# A minibinder on the strand face of a bacterial PTS EIIA domain

The binder covers a mixed surface. Its centre is a greasy patch on the target's strands, and around this lie loops and short helical stretches carrying acidic, basic and histidine side chains. The target is the PTS EIIA type-1 domain-containing protein from Bacilli, a member of a family that relays phosphate during bacterial sugar uptake. The structures are models, and each effect on binding is read from a computed interface score; nothing here was measured.

Target sequence: MGKGAAIVPTAAGRVVAPFNGKVETIFHTKHAIGLKSEQGTELLIHVGIDTVKLDGKYFTSHVQSGDLIQAGDVLIDFDIEGIQQEGYDVTTPVIVTNTNDFLHKLMRKQMERLQ

Starting binder: MEYLGSVRIELDDGRKVRVQLFSMEEREDSNTVIFLALLRDKNDNIVGVIELRIRKNSDGTYNVKVSGEDEDEAKKVFKKLLEKFAPEYAKLVQ

Predicted starting complex, target first:
């Protein structure tokens, strides 16, 4: 069972590792990345809406599937202005994809009230 | 986002996937719901993601947008998911 939030990036277009763990999956289009923490939390970070259609344009990955990561590591850079100029929304869903074993409340609460 | 459940689906190309459905409502004043579905292979690797955005317009009509690498396939997948987990939205995907 999964829970999540949505982030609207405001400054740098950068996805950083929220925890220590590993990269489970990075899509070839680089717009989405699946992570697994050392504690077993699975997280999907999906940059933008409909951004799969950009086919990797405006996205740069610094990691590959299977890589070990530490909190704060830069995973993906993305060009907010370029994406928006093409007409795409940069709203970024962040989803915990295996919530039966893990709590998710902190992430949702923070994302809903960042204004 | 809330997890609504999962089903096993055979794609048009014969691949069999387990698909997890999530929903997210926009900000409190929004008339927009976003569905996101994750496709997983037999080893539970995420092999695809598809999106459905439904916005209710002020005149009561709906703006519906499906996104994915194969939008026709994504529509078929969402119809099955919504019929099971969110039937109030299933009719809007046509």
């Amino acid at each position: 069972m999964g829970k999540g939030a949505a982030i609207v990036p405001t400054a740098a277009g950068r996805v950083v590792a929220p925890f220590n763990g590993k990269v489970e999956t990075i899509f070839h289009t680089k717009h989405a990345i699946g992570l697994k923490s050392e504690q077993g939390t699975e997280l999907l970070i999906h940059v933008g809406i409909d951004t799969v259609k950009l086919d990797g344009k405006y996205f740069t990955s610094h990691v590959q599937s299977g890589d070990l990561i530490q909190a704060g590591d830069v995973l993906i850079d993305f060009d907010i202005e370029g994406i928006q100029q093409e007409g795409y929304d940069v709203t970024t869903p962040v989803i915990v994809t295996n919530t039966n074993d893990f709590l998710h409340k902190l992430m949702r609460k923070q994302m809903e009230r960042l204004q | 986002m809330e997890y609504l459940g999962s089903v096993r689906i055979e794609l048009d190309d014969g691949r069999k996937v387990r698909v997890q459905l999530f929903s997210m409502e926009e900000r409190e004043d929004s008339n927009t719901v976003i569905f996101l579905a994750l496709l997983r292979d037999k080893n539970d690797n995420i092999v695809g993601v598809i999106e459905l955005r439904i916005r209710k317009n002020s005149d009561g009509t709906y703006n519906v947008k499906v996104s994915g690498e194969d939008e026709d396939e994504a529509k078929k997948v969402f119809k099955k998911l919504l019929e099971k987990f969110a039937p109030e939205y299933a009719k809007l995907v046509q």

In the starting model, the binder's Phe22, Leu36 and Leu38 cover target residues Leu44, His46, Pro93, Ile95 and Thr97. Binder Met1 sits at one edge, against target Gly4. At another edge, binder Lys65 and Glu71 form salt bridges with target Asp50 and Lys53, while binder Arg40 pairs with target Glu42. Each design below is compared with the reference, the best design so far.

## Ile34Leu/Gly68Ala

Ile34, on the binder's third strand, rests against target Ile49. Gly68, in a loop, only grazes target Val52. The design changes both. The modelled interface improves, and both substitutions carry forward into the new reference. Leu34 still meets Ile49, Ala68 still grazes Val52, and Leu36 gives up its contact with target His46. The listed contacts do not explain the gain, nor which substitution brings it.

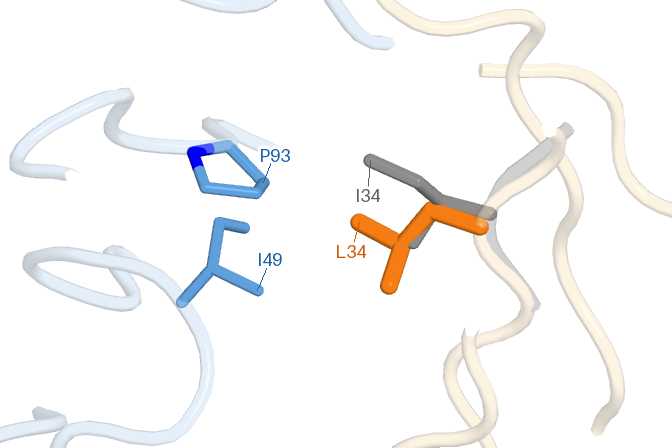
Ile34Leu, with the old side chain in gray, the new one in orange and target residues Ile49 and Pro93 in blue. Here and below, any dashes link polar atoms that lie close in one sampled model; the text follows the consensus of the predictions, so the two can differ.

## Val66Phe

Val66 lies on the binder's fifth strand, at the margin of target Lys53. Phenylalanine is much larger and aromatic. By the score the design is level with the reference, which stays as it was. Phe66 makes only loose contact with target Asp50 and Lys53, while Leu36 regains His46 and loses Pro93. The added bulk probably finds little apolar surface beside these two charged residues.

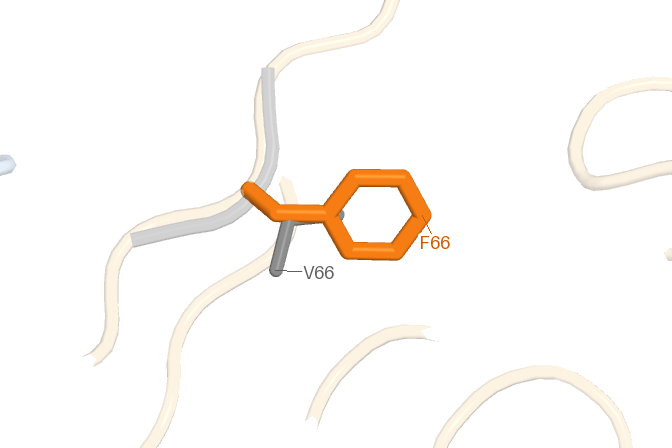
Val66Phe, with no target residue close enough to be drawn.

## Gly48Pro

Gly48 is on the binder's fourth strand, just brushing target Phe27. Proline replaces it. The design is far inferior by the score, and the reference stands. The model offers no trustworthy placement for the variant, so there are no new contacts to read. Proline is rigid and lacks a backbone NH, which may disturb the strand itself rather than any contact with the target.

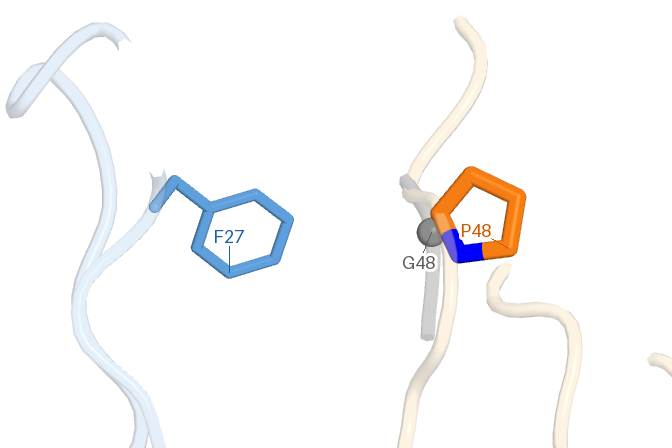
Gly48Pro, with target residue Phe27 drawn.

## Lys65Glu/Ala68Lys/Glu71Lys

Here the charged edge changes. Binder Lys65 forms a salt bridge with target Asp50, though it also sits near the like-charged Lys53; binder Glu71 pairs with Lys53; Ala68 grazes Val52. The modelled interface deteriorates sharply, and the reference is kept. No dependable pose emerges. A likely reason is repulsion, since the swaps at 65 and 71 set acid facing acid and base facing base, but the three effects cannot be separated.

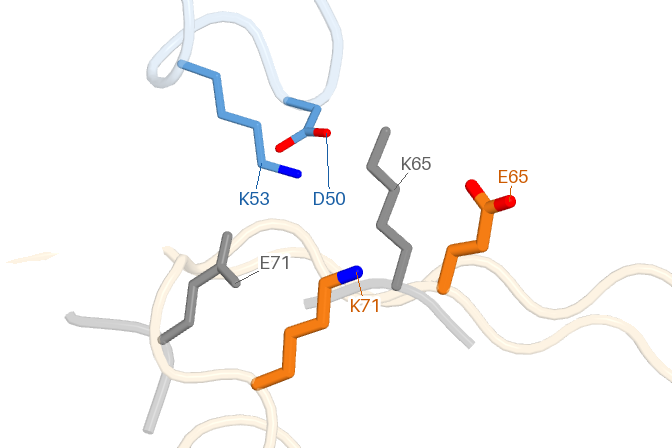
Lys65Glu and Glu71Lys, with target residues Asp50 and Lys53 drawn.

## Tyr3Phe/Leu38Gln/Val49His

In the reference, Tyr3 on the first strand touches target Thr99 and His104 and hydrogen-bonds to Asp101. Leu38 covers Leu44 and Thr97, and Val49 covers Phe27 and His46. All three change, and the design proves far inferior by the score, leaving the reference in place. The model cannot settle on a pose. Polar groups at 38 and 49 may suit their largely apolar surroundings poorly, though the trio hides the share of each.

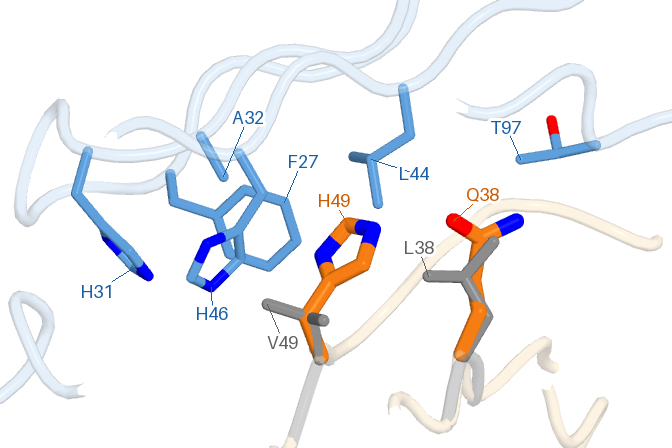
Val49His and Leu38Gln, laid onto the earlier design's pose, with target residues Phe27, His31, Ala32, Leu44, His46 and Thr97 drawn.

## Lys65Ile

Lys65 returns alone, this time exchanged for isoleucine, which cannot keep the salt bridge to target Asp50. The score hardly moves, so the reference is retained. Ile65 makes only marginal contact with Asp50 and Lys53, and Glu71 loses its salt bridge with Lys53. Meanwhile binder Arg53 forms a new one with Asp50, which may compensate for the missing lysine.

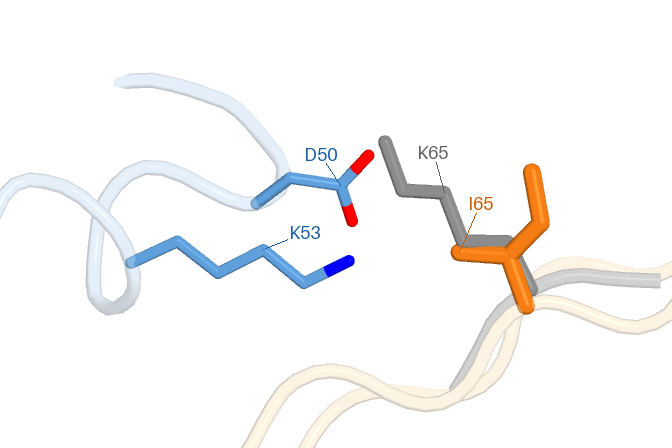
Lys65Ile, with target residues Asp50 and Lys53 drawn.

## Met1Ser

Met1 begins the first strand. It pairs backbone to backbone with target Gly4 and lies over Gly4, Pro93 and Ile95. Serine takes its place as the only change. This design is superior by the score and becomes the reference. The Ser1 side chain hydrogen-bonds to the backbone of target Lys3 and Gly4, while Met24 moves onto Pro93. A small polar side chain seems well matched to exposed backbone at this edge.

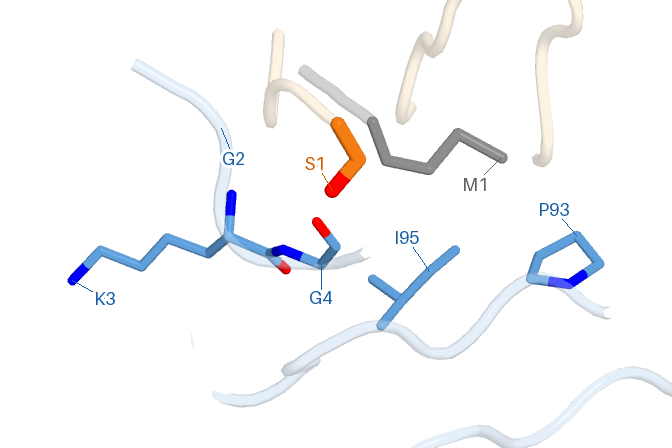
Met1Ser, with target residues Gly2, Lys3, Gly4, Pro93 and Ile95 drawn.

## Leu34Val

Leu34, present since the first design, rests on target Ile49. Valine is one carbon shorter and branches nearer the backbone. The modelled interface deteriorates severely, so Leu34 stays. Val34 holds no lasting contact with the target, although the backbone of Tyr3 gains a hydrogen bond to His104. The shorter side chain probably fails to reach Ile49, a contact that both isoleucine and leucine make.

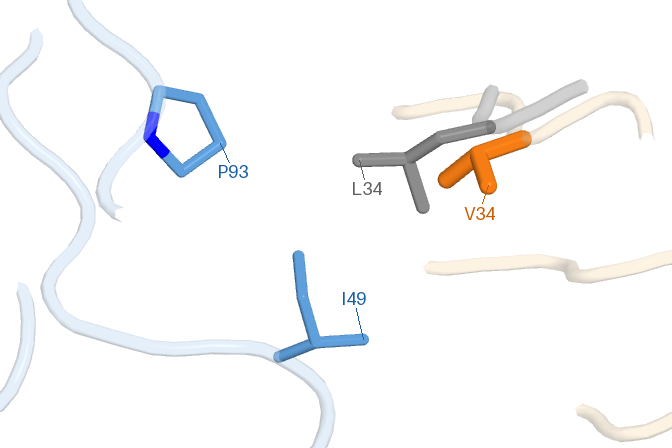
Leu34Val, with target residues Ile49 and Pro93 drawn.

## Tyr3Lys/Glu26Leu/Ile46Ala

Tyr3 contacts target Thr99, Asp101 and His104. Glu26, in a loop, lies near the like-charged target Asp89, and Ile46, in another loop, covers Phe27. With all three replaced, the modelled interface improves, and the set carries forward as the reference. The binder shifts. Lys3 keeps only a backbone hydrogen bond to Asp101, Leu26 has no firm contact, and Ala46 touches Thr25 and Phe27. Leu21 reaches Met107, and Val33 reaches Gln110 and Leu114. Removing the repulsion at 26 may help, but nothing isolates it.

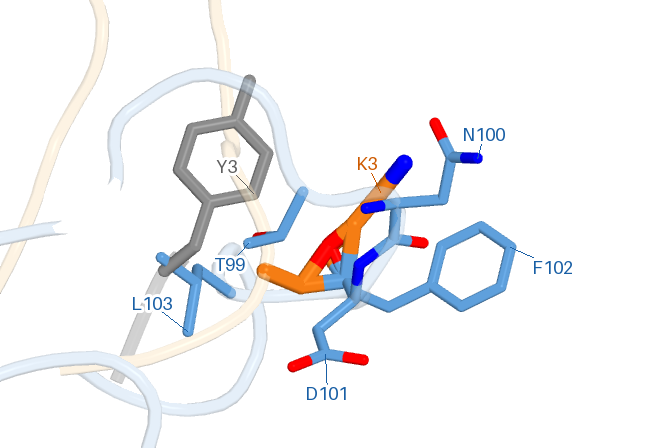
Tyr3Lys, with the old binder laid onto the new pose and target residues Thr99, Asn100, Asp101, Phe102 and Leu103 drawn.

## Lys3Tyr/Tyr89Leu

This design restores tyrosine at 3, where Lys3 has its backbone bond to target Asp101. It also replaces Tyr89, a residue of the second helix that touches target Met111 and hydrogen-bonds to Gln115. The outcome is a tie, and the reference does not change. The pose moves: Tyr3 meets His104, Leu89 makes no firm contact, and Leu21 and Val33 lose their new partners. Gains and losses may simply cancel.

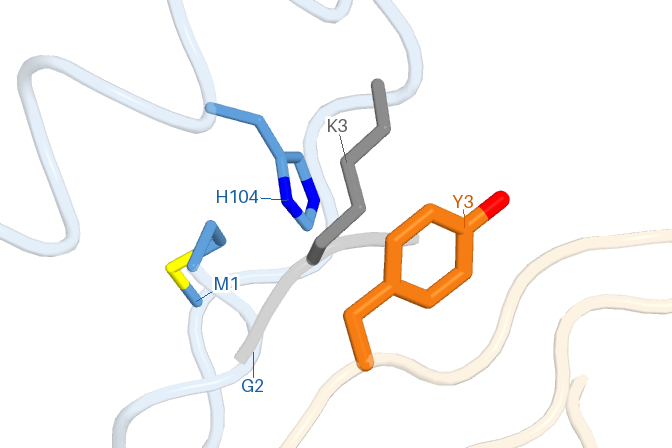
Lys3Tyr, with the old binder laid onto the new pose and target residues Met1, Gly2 and His104 drawn.

## Met24Lys/Val33Leu/Val49Ile

Met24, on the second strand, covers target Ala5, Ala6 and Pro93. Val33 touches Gln110 and Leu114, and Val49 touches Phe27 and His46. After the three substitutions the design is inferior by the score, and none is kept. Lys24 retains only Ala6, Leu33 adds Met111, and Ile49 holds both of its partners. A charged side chain over the apolar patch at 24 is a plausible cause, though not an isolated one.

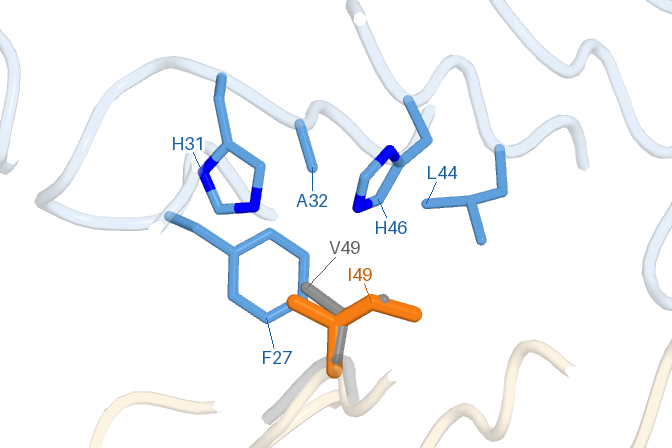
Val49Ile, with target residues Phe27, His31, Ala32, Leu44 and His46 drawn.

## Gln20Asn/Glu51Arg

The Gln20 side chain hydrogen-bonds to the backbone of target Thr97. Glu51, on the fourth strand, hydrogen-bonds to His46 and to the backbone of Asp50. Asparagine is shorter than glutamine, and arginine reverses the charge of glutamate. The predicted interface suffers a large loss, and the reference remains. No pose can be relied on. Either the lost reach or the reversed charge could be responsible.

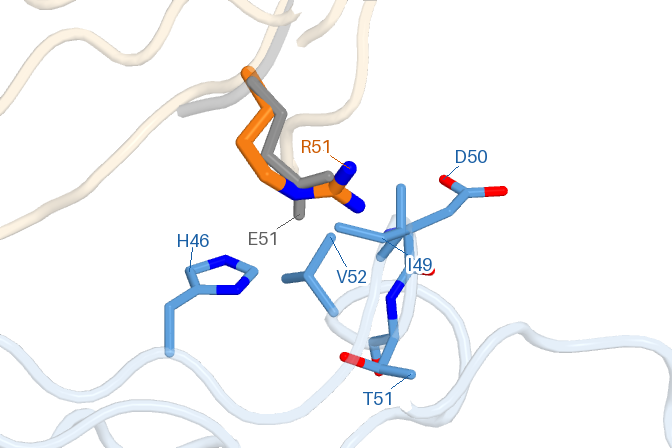
Glu51Arg, laid onto the earlier design's pose, with target residues His46, Ile49, Asp50, Thr51 and Val52 drawn.

## Phe22Leu/Leu26Gly

Phe22 lies on target Ile95 and Thr97 in the middle of the patch, while Leu26 has no firm partner. Both become smaller. The modelled interface deteriorates, and the reference keeps Phe22 and Leu26. Leu22 still meets Ile95 and Thr97, and Met24 and Leu38 even gain contacts with Ile95 and Leu44. The contact pattern therefore does not account for the loss; less buried apolar bulk is one possibility.

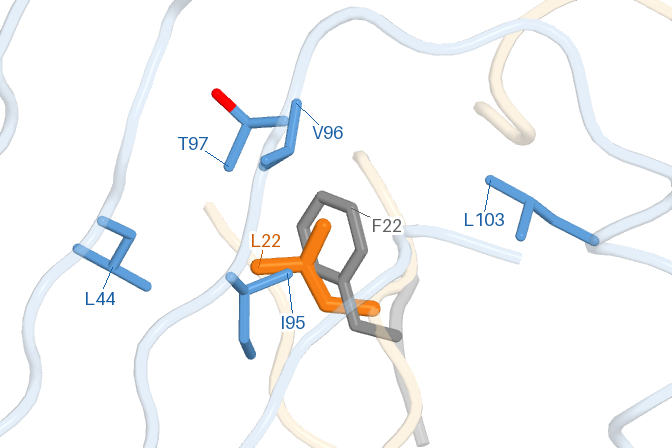
Phe22Leu, with target residues Leu44, Ile95, Val96, Thr97 and Leu103 drawn.

## Leu82Asp

Leu82, on the binder's first helix, rests against target Met107. Aspartate is the sole change. By the score this design is inferior, and leucine is retained. Asp82 has no firm contact, and nearby Phe35, Lys56 and Tyr62 lose theirs with Gln110, Leu114 and Gln115. A charged group is a poor substitute for an apolar one beside methionine, which probably explains the result.

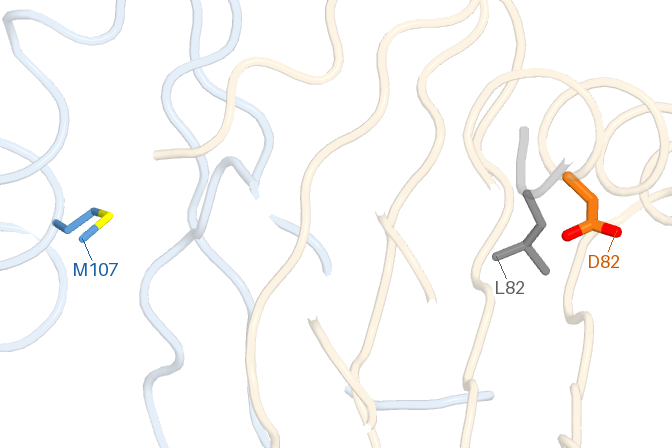
Leu82Asp, with target residue Met107 drawn.

## Lys3Tyr

Now Lys3, with its single backbone bond to target Asp101, changes to tyrosine with nothing else altered. The design matches the reference without surpassing it, so Lys3 stays. Tyr3 touches Thr99, Asp101 and His104 and hydrogen-bonds to Asp101, and Ser6 also bonds to Asp101. But the pose shifts, and Leu21 and Val33 lose Met107, Gln110 and Leu114. The richer contacts at 3 seem to be paid for elsewhere.

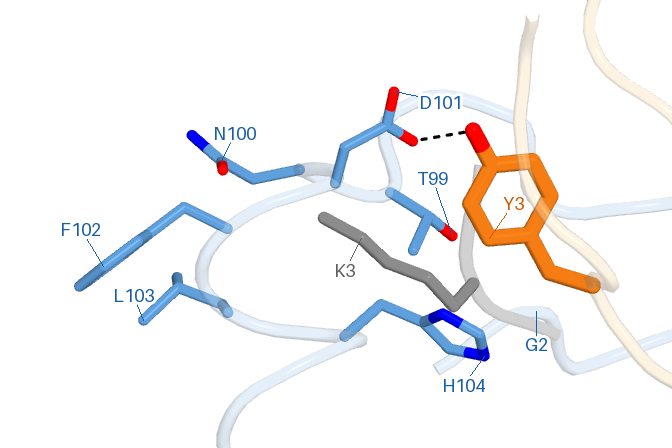
Lys3Tyr, with target residues Gly2, Thr99, Asn100, Asp101, Phe102, Leu103 and His104 drawn.

## Glu2Phe/Phe35Trp

Glu2 skirts target Gly2, Lys3 and Asp101. Phe35, on the third strand, covers Met107, Gln110 and Met111. Both positions receive large aromatics. The modelled interface is much worse, and neither substitution is carried forward. Phe2 finds Leu103, and Trp35 keeps all three partners of Phe35. The contacts look sound, so they leave the size of this loss unexplained.

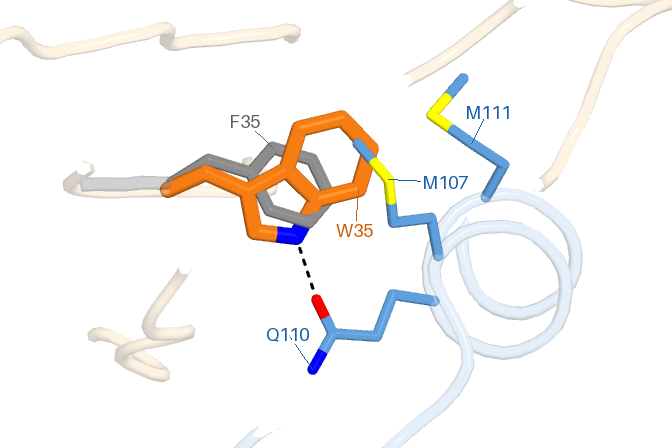
Phe35Trp, with target residues Met107, Gln110 and Met111 drawn.

## Glu51Val/Leu81Ile/Glu88Lys

Glu51 has its hydrogen bonds to target His46 and the backbone of Asp50. Leu81 touches Met107, and Glu88 forms a salt bridge with Arg108 while lying near the like-charged Glu112. The triple change leaves the score essentially level, and the reference is unchanged. Val51 still covers His46, but Ile81 and Lys88 have no firm contacts. The pose shifts, and fresh contacts from Met24, Leu34 and Leu36 may offset the losses.

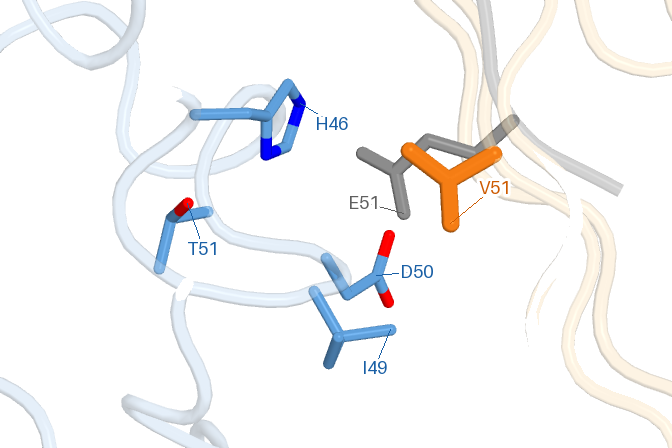
Glu51Val, with target residues His46, Ile49, Asp50 and Thr51 drawn.

## Leu4Tyr/Phe35Leu/Glu51Pro

Leu4, on the first strand, skims target Thr99, Asp101 and Leu103. Phe35 covers Met107, Gln110 and Met111, and Glu51 again holds His46 and Asp50. The design falls far below the reference, which survives intact. Tyr4 meets Asn100 and Asp101, Leu35 keeps only faint contact, and Pro51 touches Ile49 without the former hydrogen bonds. Losing aromatic bulk at 35 and polar contacts at 51 may both contribute.

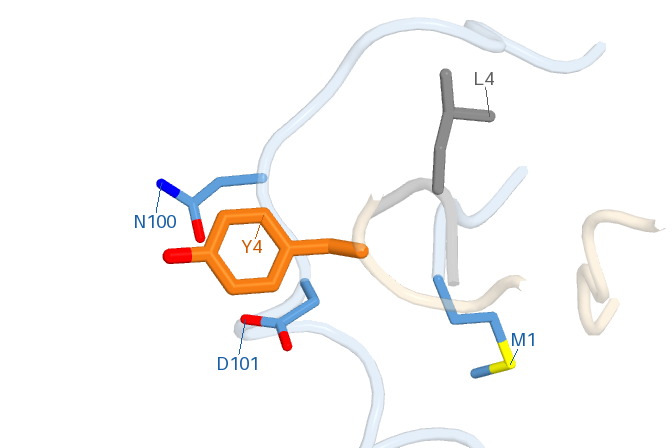
Leu4Tyr, with the old binder laid onto the new pose and target residues Met1, Asn100 and Asp101 drawn.

## Lys3Tyr/Val33Leu/Ala46Met

Lys3 has its backbone bond to target Asp101, Val33 touches Gln110 and Leu114, and Ala46 touches Thr25 and Phe27. All three are replaced. The design is superior by the score, and the trio enters the reference. Tyr3 meets Thr99 and His104 and hydrogen-bonds to Asp101. Leu33 has no firm contact, while Met46 spans Thr25, Gly34 and Glu42. Tyr3 alone only tied, so the gain probably depends on its companions, perhaps on methionine's longer reach.

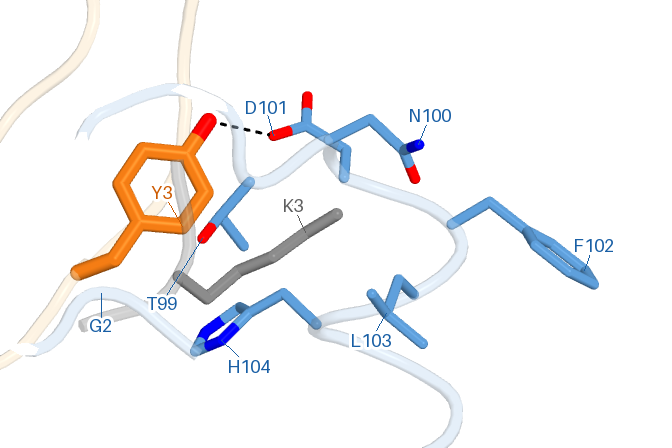
Lys3Tyr, with target residues Gly2, Thr99, Asn100, Asp101, Phe102, Leu103 and His104 drawn.

## The final design

This last reference is the best of the run and far superior to the start by the score, with a confidently modelled interface. It differs from the starting binder by Met1Ser, Glu26Leu, Val33Leu, Ile34Leu, Ile46Met and Gly68Ala; position 3 is tyrosine again.

Final binder: SEYLGSVRIELDDGRKVRVQLFSMELREDSNTLLFLALLRDKNDNMVGVIELRIRKNSDGTYNVKVSAEDEDEAKKVFKKLLEKFAPEYAKLVQ

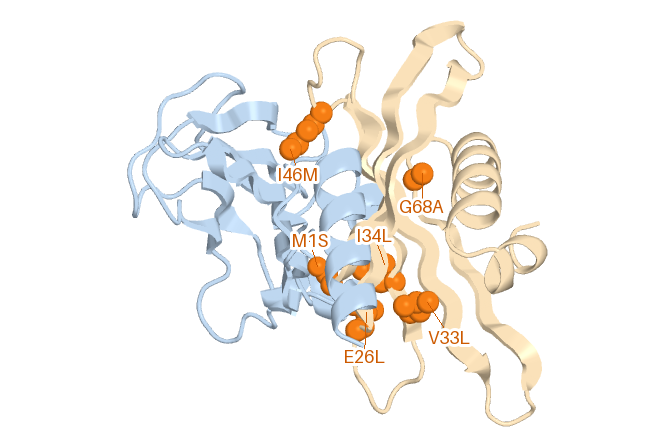
The whole final complex, with the target in pale blue, the binder in pale orange and the side chains that differ from the start as orange spheres.

## What this target wants from a binder

The predictions favor an apolar core over target Leu44, His46, Pro93, Ile95 and Thr97, supplied by binder Phe22, Met24, Leu36 and Leu38. Designs that shrink Phe22, or put polar or charged groups at 24 or 38, all score worse, but always with other changes alongside. Position 34 gives a clearer lesson: it needs a side chain long enough to reach target Ile49, and valine alone is costly. Leu82 should likewise stay apolar near Met107.

At the edge by target Lys3 and Gly4, a small polar residue such as Ser1 is favored over methionine, on the evidence of a single change. Tyr3 suits the surface around Thr99, Asp101 and His104, yet lysine does equally well in one setting, so its value depends on the rest of the binder. Met46 belongs to the best design, but its own share is unknown.

Charge should complement the target: a base toward Asp50 and an acid toward Lys53, as with binder Lys65 and Glu71. Reversing both, along with a change at 68, is strongly disfavored, whereas neutral Ile65 is tolerated, so avoiding repulsion may matter more than keeping every salt bridge. The same caution applies to Glu51: valine there is part of a design that holds level, while arginine and proline appear only in designs that fail badly. Finally, proline at 48 is best avoided, and added aromatic bulk is no sure gain: Phe66 brings no benefit, and Phe2 with Trp35 accompanies a large loss.